The surface this binder covers is a face of beta strands and neighbouring loops, where a tryptophan, leucines and a methionine lie among charged side chains. It belongs to an FHA domain-containing protein from Actinomycetota.

Target: MDEVPGCPHCGGEDFRRSSMFGELSMAEATGDRDPEPEWLDEAREALVTSGDYLAYEDDARVRVVALQGGWTRVGRSLSAHIRFDDPTVSRRHALIHCQDGGARILDDRSLNGVFVNGSRVDMRELEDGDQVHIGRFCLHYLSLREDSERPAPERLGAGAI

Starting binder, a helical minibinder of 88 residues: NDEEFKYFFVKLMRKLFGSDRVRQSDFMDLLREFYRENGADISELESFINENYGPGDIVSPEELFRLLREKLNGAGLMDLLDFIARRQ

Modelled complex:
């Protein structure tokens, strides 16, 4: 699914906070989110296999990448699994670790930082719908689950802790 | 792999403690909080660490990682990294 037909790229126009007074929770003080692109719903509906995904635009094309178990590398390096050839992205920018139906993003020595929903992080467990900023790119984390309606609170085995 | 876990553990520990010199008792306090938050029994890990270093000993994050790796699997290590990161 490399392209979404008829999906206009909004260009570089900066969206101001259009509803500055619409959210009174303290969550507003911790970060800003970009407006969600119109193509995101279609990308989510196209997912059929359970898993963790990143959806993003690059060169006016929508890309959806399935995250594998273990480590996924994000950066400008040719060895990265998700590669952005862009000066705002460090060669080793971010790592994503997937296990037991969850994903965490980590800042891997980036110059510009890794941001989740507008907040800079060293490491963050991702939730479905989270916006991850790496350089000028916004990656949308999508989680598709079939039979795991329950949380996975037993990720820490008794012997592991 | 272990190198990624080690790198982030050392990085987060240096940031949390401001030093490569971590007092064993301070690290144990951190681990007790982590285990308490998860409702888990720390007894085996605590005994193992105490067999290697006394409460007043100064230990590097690298050496602490080596001890942790003997008792925690990848899932446990990832959860500990997340816990340490949240305390930053």
């Amino acid at each position: 699914m490399d392209e979404v037909p008829g999906c206009p790229h909004c260009g570089g126009e900066d969206f101001r906070r259009s509803s500055m007074f619409g959210e009174l929770s303290m969550a507003e003080a911790t970060g800003d989110r970009d407006p969600e692109p119109e193509w995101l719903d279609e990308a989510r509906e196209a997912l059929v296999t359970s898993g963790d995904y990143l959806a993003y635009e690059d060169d006016a094309r929508v890309r959806v990448v399935a995250l594998q178990g273990g480590w996924t590398r994000v950066g400008r390096s040719l060895s990265a699994h998700i590669r952005f050839d862009d000066p705002t992205v460090s060669r080793r920018h971010a790592l994503i670790h997937c296990q037991d139906g969850g994903a965490r993003i980590l800042d891997d020595r980036s110059l510009n930082g890794v941001f989740v929903n507008g907040s800079r992080v060293d490491m963050r467990e991702l939730e479905d719908g989270d916006q991850v900023h790496i350089g000028r790119f916004c990656l949308h984390y999508l989680s598709l689950r079939e039979d795991s309606e329950r949380p996975a609170p037993e990720r820490l085995g008794a012997g592991a802790i | 792999n272990d190198e990624e876990f080690k790198y982030f553990f050392v990085k987060l520990m240096r940031k949390l403690f401001g030093s490569d010199r971590v007092r064993q008792s301070d690290f144990m306090d951190l681990l007790r909080e982590f285990y308490r938050e998860n409702g888990a029994d720390i007894s085996e890990l605590e005994s193992f660490i105490n067999e290697n270093y006394g409460p007043g000993d100064i230990v590097s994050p690298e050496e602490l990682f080596r001890l942790l790796r003997e008792k925690l699997n990848g899932a446990g290590l990832m959860d500990l990294l997340d816990f340490i990161a949240r305390r930053q």

Every structure and outcome here is a computed prediction, untested by experiment. Each variant mutates the baseline, meaning the best binder so far.

Is predicted binding better after N1L, E4L and N38F?

Result: No, it's worse. In the baseline, E4 on helix 1 rests against the target's W71, while N1 and N38 only graze the target's W71 and I161. All three become hydrophobic, but the variant has no reliable docked model, so its new contacts are unknown.

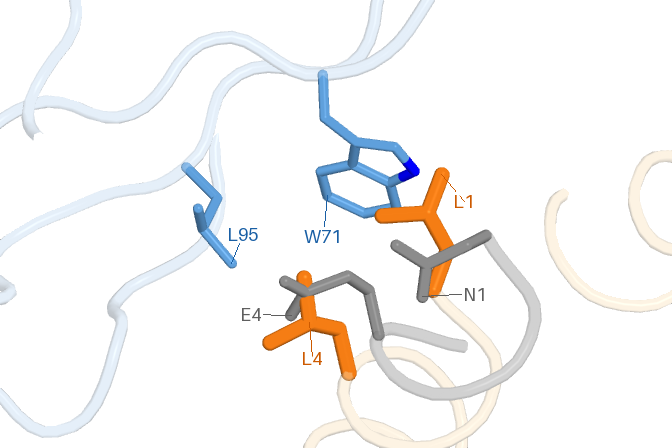
E4L and N1L near target W71 and L95, with old side chains gray, new ones orange and target residues blue. The close-ups each come from a single predicted structure, whose polar contacts are dashed; the text follows the consensus of the predictions, so the two can differ.

Assume K15Y, M78W and L81V are introduced. Is binding predicted to drop?

Result: Yes, sharply. K15 loses the charge it paired with target D122. On helix 5, M78 lies across target W71, H97, Q99, R104 and M123, and L81 touches M123 too. No convincing complex emerges; rigid tryptophan may not fit where flexible methionine does.

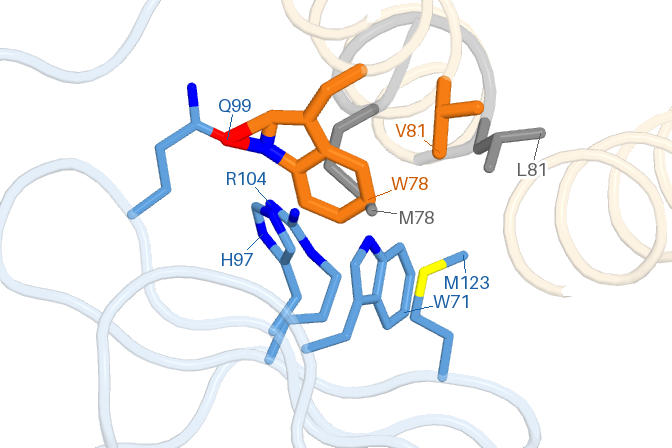
M78W and L81V with target W71, H97, R104 and M123.

Would the binder bind better or worse after E4D, F5S and A85Y?

Result: Worse, the prediction says. Both helix 1 mutations shrink side chains touching target W71, and serine gives up F5's ring against target H97. Tyrosine adds bulk by target M123. With the docking uncertain, either lost packing or crowding could be responsible.

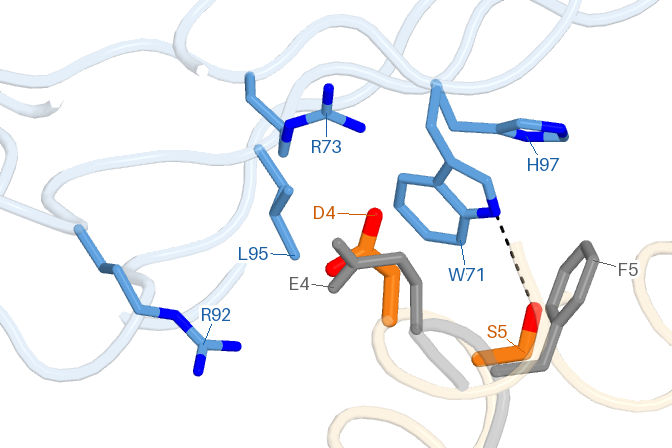
E4D and F5S with target W71, L95 and H97.

Where does the F5R, K15N, Y35L variant land relative to the baseline?

Result: Below it in predicted binding. Arginine puts a charge where F5 meets the target's aromatic rings, and asparagine cannot replace K15's salt bridge to target D122. Y35 only brushes target A160. The model settles on no clear arrangement.

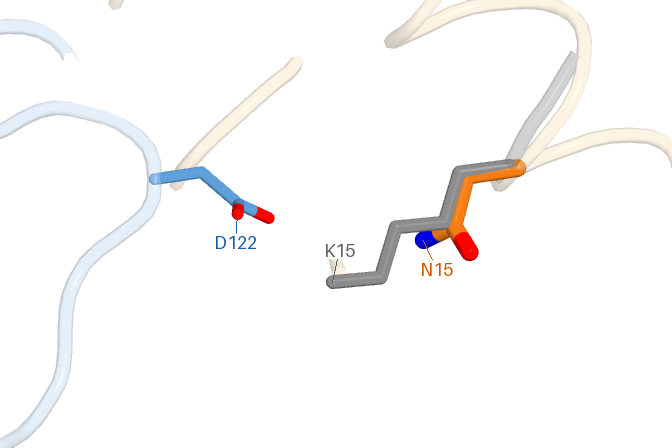
K15N beside target D122, overlaid on the baseline's pose.

True or false: F5W, A75G and D79M would cost the binder some binding.

Result: True, binding is predicted to fall. The ring by target W71 grows, and methionine removes D79's salt bridge to target R104. A75 scarcely reaches the target, though glycine could loosen helix 5. There is no dependable pose to check.

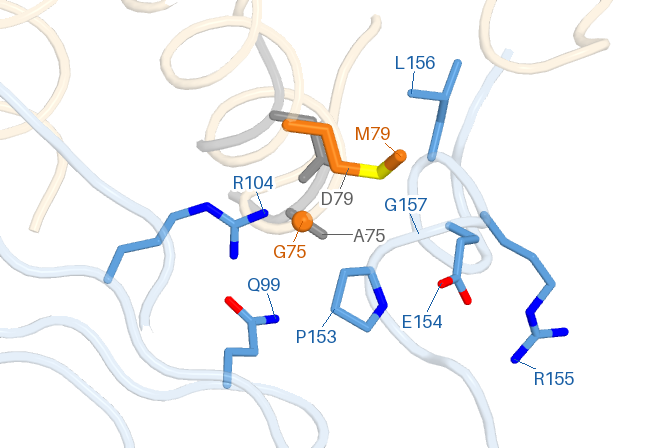
D79M and A75G near target Q99, R104 and R155.

What is the effect of A40R, M78R and L81V on binding?

Result: Strongly unfavourable in the model. A40 is a peripheral loop residue, but replacing M78 brings a positive charge near target R104, and valine shortens L81's reach toward target M123. The binder again lacks a trustworthy placement, with positions 78 and 81 as joint suspects.

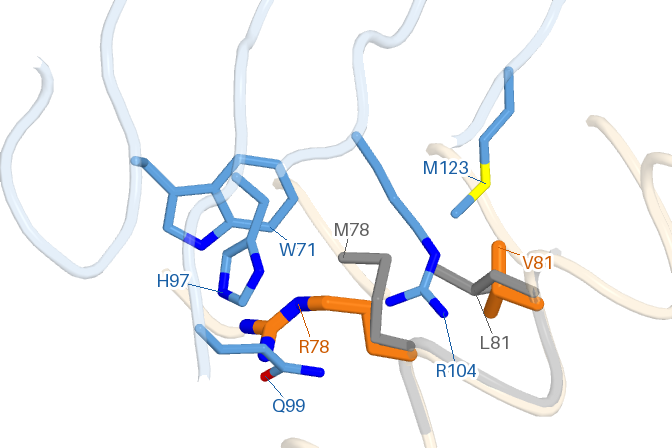
M78R and L81V, overlaid on the baseline's pose, with target W71, R104 and M123.

Is predicted binding better after K11R, D79W and D82Y?

Result: No, it's worse. K11 hydrogen-bonds to the backbone of target D107, and both aspartates sit by target R104. Tyrosine would relieve D82's closeness to the like-charged target E125, but removing both acids plausibly costs more. The new contacts remain unresolved.

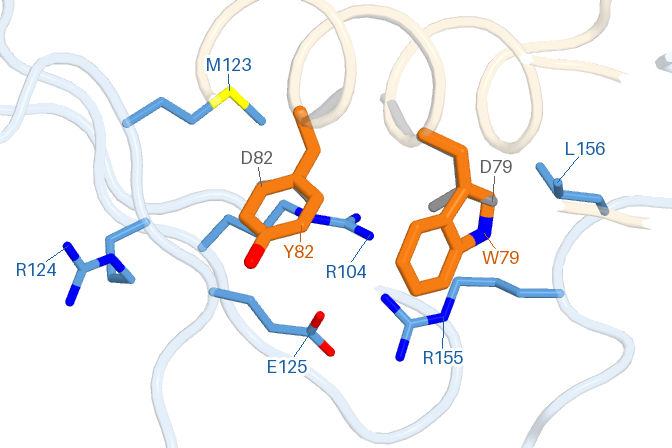
D82Y and D79W, overlaid on the baseline's pose, near target R104 and E125.

Suppose we introduce E4R, N38D and D79A. Is binding predicted to drop?

Result: Yes, by a lot. The charge beside target W71 flips, a marginal contact with target I161 turns acidic, and the bridge to target R104 goes again. No firm docking results, but a pattern suggests that D79's charge matters.

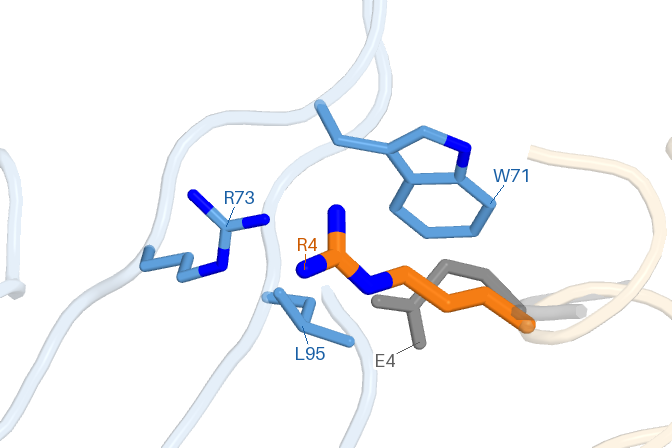
E4R, overlaid on the baseline's pose, with target W71, R73 and L95.

Would binding be better or worse after E4D, L72R and L81Q?

Result: Much worse, as computed. Aspartate shortens the side chain on target W71, and glutamine offers a polar amide to the greasy target M123. L72 has no lasting target contact, so arginine there might disturb the binder's own fold. The pose is too uncertain to tell.

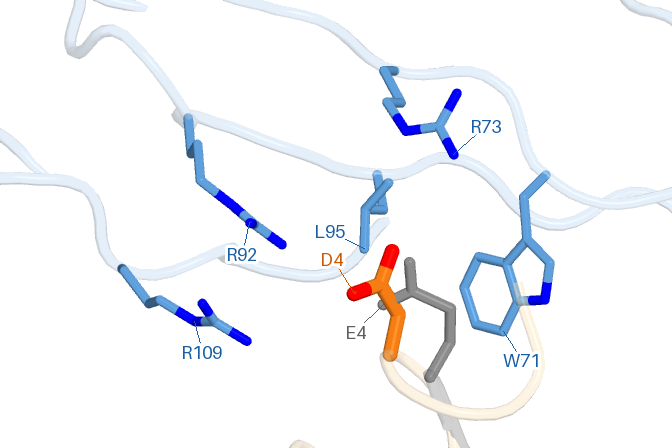
E4D, overlaid on the baseline's pose, near target W71, R73 and R92.

Where does the Y7W, F8Y, A85P variant land?

Result: Far below the baseline in predicted binding. Y7 loses the hydroxyl that can hydrogen-bond to target R109. F8, nestled among target W71, L95, L106, D107 and D108, gains one that may be hard to bury. Proline could also distort helix 5, and no credible complex forms in the model.

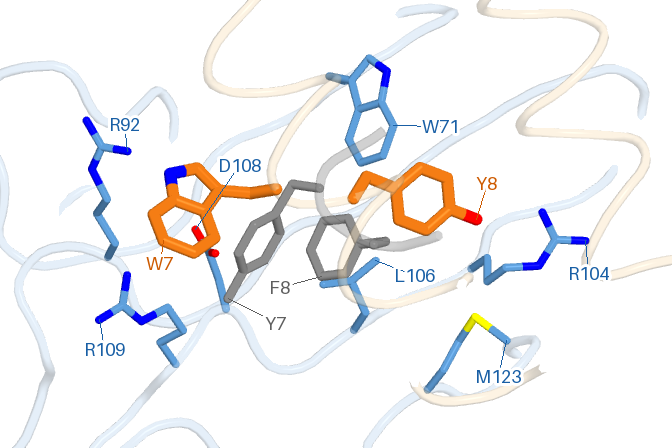
F8Y and Y7W with target W71, L106, D108 and R109.

True or false: F5M, A40S and G74L would cost some binding.

Result: True, a loss is predicted. Methionine keeps position 5 hydrophobic beside target W71 and H97, while A40 and G74 hardly touch the target. Without a reliable pose, the contacts don't explain this one.

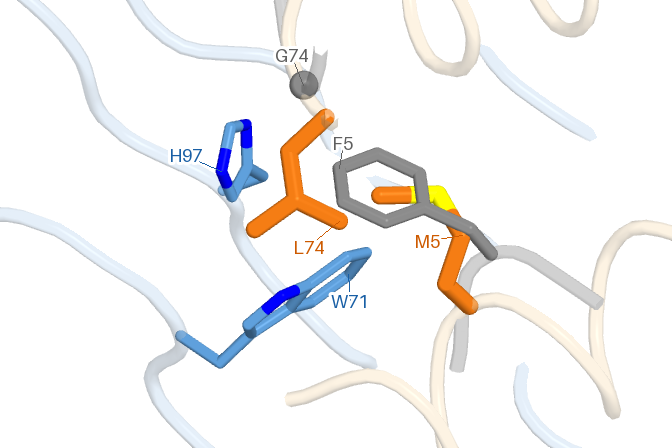
F5M and G74L with target W71 and H97.

How do E4M, F5A and A75Q affect binding?

Result: Unfavourably: predicted binding suffers. Position 4 turns hydrophobic and glutamine enlarges a fringe residue near target Q99. Alanine strips away most of F5, perhaps leaving target W71 poorly covered, though the docking is unresolved.

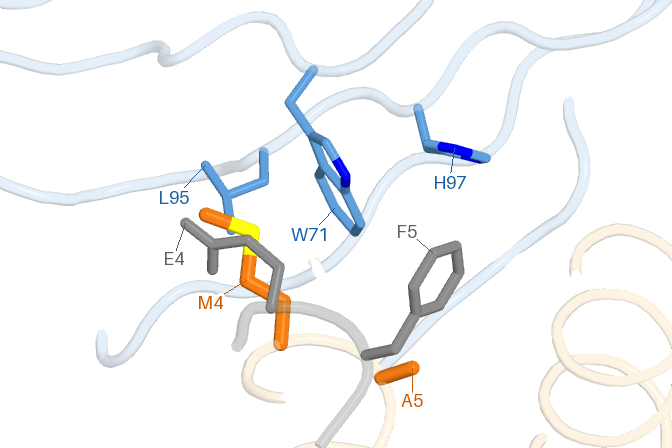
E4M and F5A with target W71, L95 and H97.

Is predicted binding better after E4Y, L12F and E44K?

Result: Yes, far better. Y4 keeps the contact with target W71 and extends to L95. F12 reaches target D122 and M123, where leucine made no steady contact. K44 stays off the interface, and D82 gains a salt bridge to target R104.

The two rings probably fill out the hydrophobic interface, although neither is tested alone. The gain comes despite Y7 and K11 losing their hydrogen bonds and F8 leaving target W71. This variant becomes the baseline.

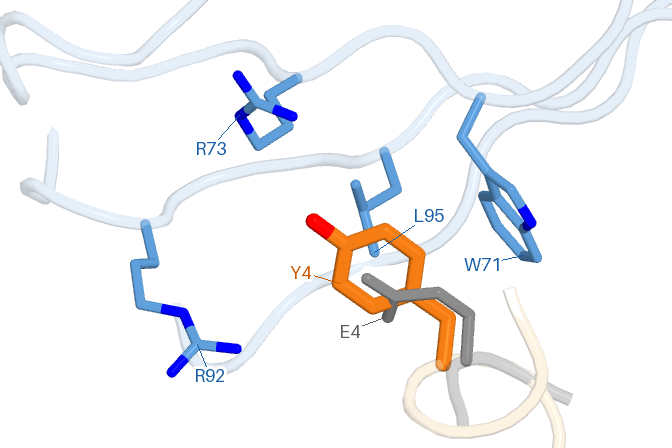
E4Y with target W71, R73, R92 and L95.

Assume D57R, G74D and A85S are added. Is binding predicted to drop?

Result: No, it's predicted to rise. Position 57 remains away from the target, D74 skims target Q99 as glycine did, and S85 touches target M123 less than alanine. These contacts don't account for the improvement. All three mutations carry forward.

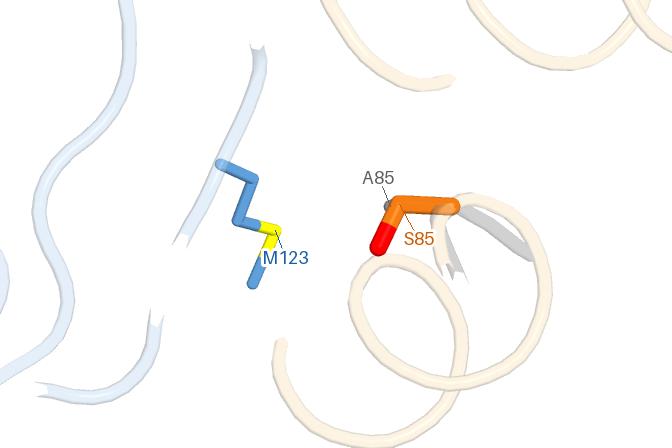
A85S beside target M123.

Would the binder bind better or worse after Y4D, F12L and N73S?

Result: Far worse, by prediction. D4 still touches target W71 and L95 and even forms salt bridges with target R73 and R92. But L12 loses the packing on target D122 and M123, and the binder's N73 gives up a hydrogen bond to the backbone of target G159. New charge pairs apparently cannot offset losing that bond and both rings.

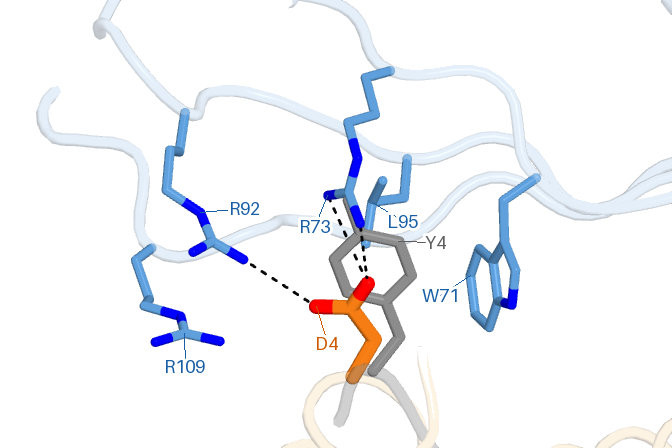
Y4D with target W71, R73, R92 and L95.

Where does the F5L, G54P, L77M variant land relative to the baseline?

Result: Above it in predicted binding. L5 holds on to target W71 but no longer meets H97, and neither position 54 nor 77 steadily contacts the target. Leucine may suffice now that Y4 sits alongside, or the other two may help the fold. This becomes the baseline.

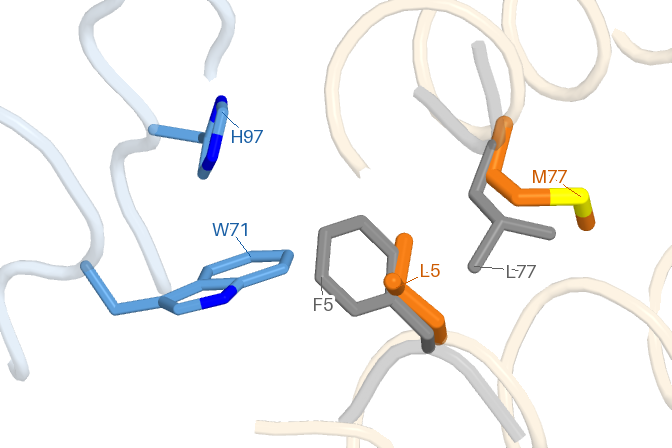
F5L and L77M with target W71 and H97.

True or false: Y7W, F12L and L81T would cost some binding.

Result: True, and the predicted loss is large. Tryptophan replaces the tyrosine on target R109, while F12 and L81, both against target M123, shrink together. No well-defined complex remains, plausibly because that methionine loses its cover from both helices.

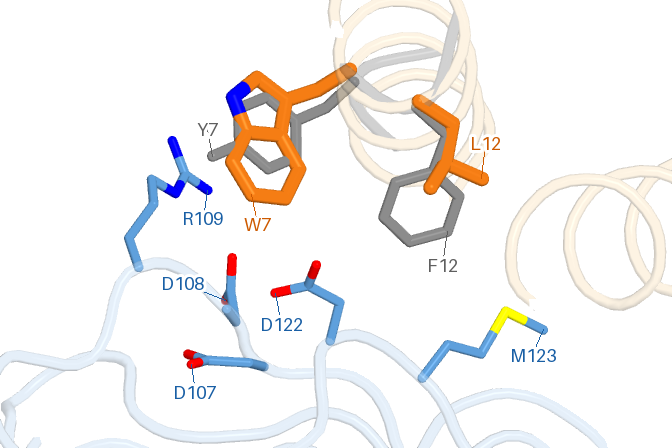
Y7W and F12L, overlaid on the baseline's pose, near target R109, D122 and M123.

The best design overall carries E4Y, F5L, L12F, E44K, G54P, D57R, G74D, L77M and A85S. Its modelled interface is confident, and its predicted binding is far better than the starting binder's.

Final binder: NDEYLKYFFVKFMRKLFGSDRVRQSDFMDLLREFYRENGADISKLESFINENYPPGRIVSPEELFRLLREKLNDAGMMDLLDFISRRQ

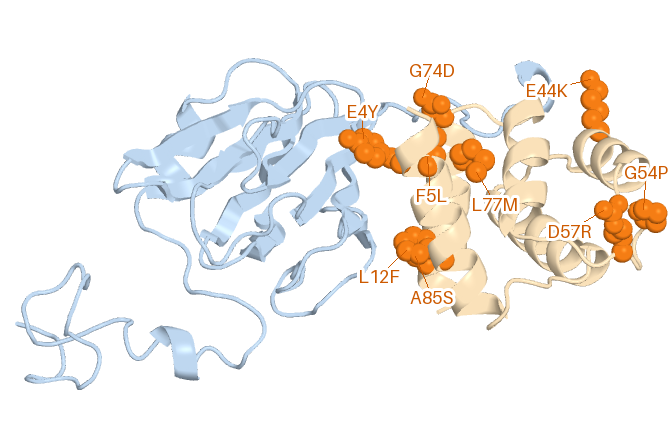
The final complex, with the target pale blue, the binder pale orange and mutated side chains as orange spheres.

What does this target want? Mutations always came in threes, so individual preferences are inferences. On helix 1, the predictions favor tyrosine at 4 over target W71 and L95, leucine beside it at 5, Y7 against target R109, F8 against target L95 and L106, and phenylalanine at 12 reaching target M123. On helix 5, they favor flexible M78 across target W71, H97 and R104, and L81 on target M123. Charges frame this packing: K15 pairs with target D122, D79 with target R104 and R155, and D82 with target R104.

The predictions disfavor variants with a smaller or polar residue at 81, tryptophan or arginine at 78, tryptophan at 7, or no charge at 15 or 79. They also argue against giving up the rings at 4 and 12, even when new salt bridges are on offer.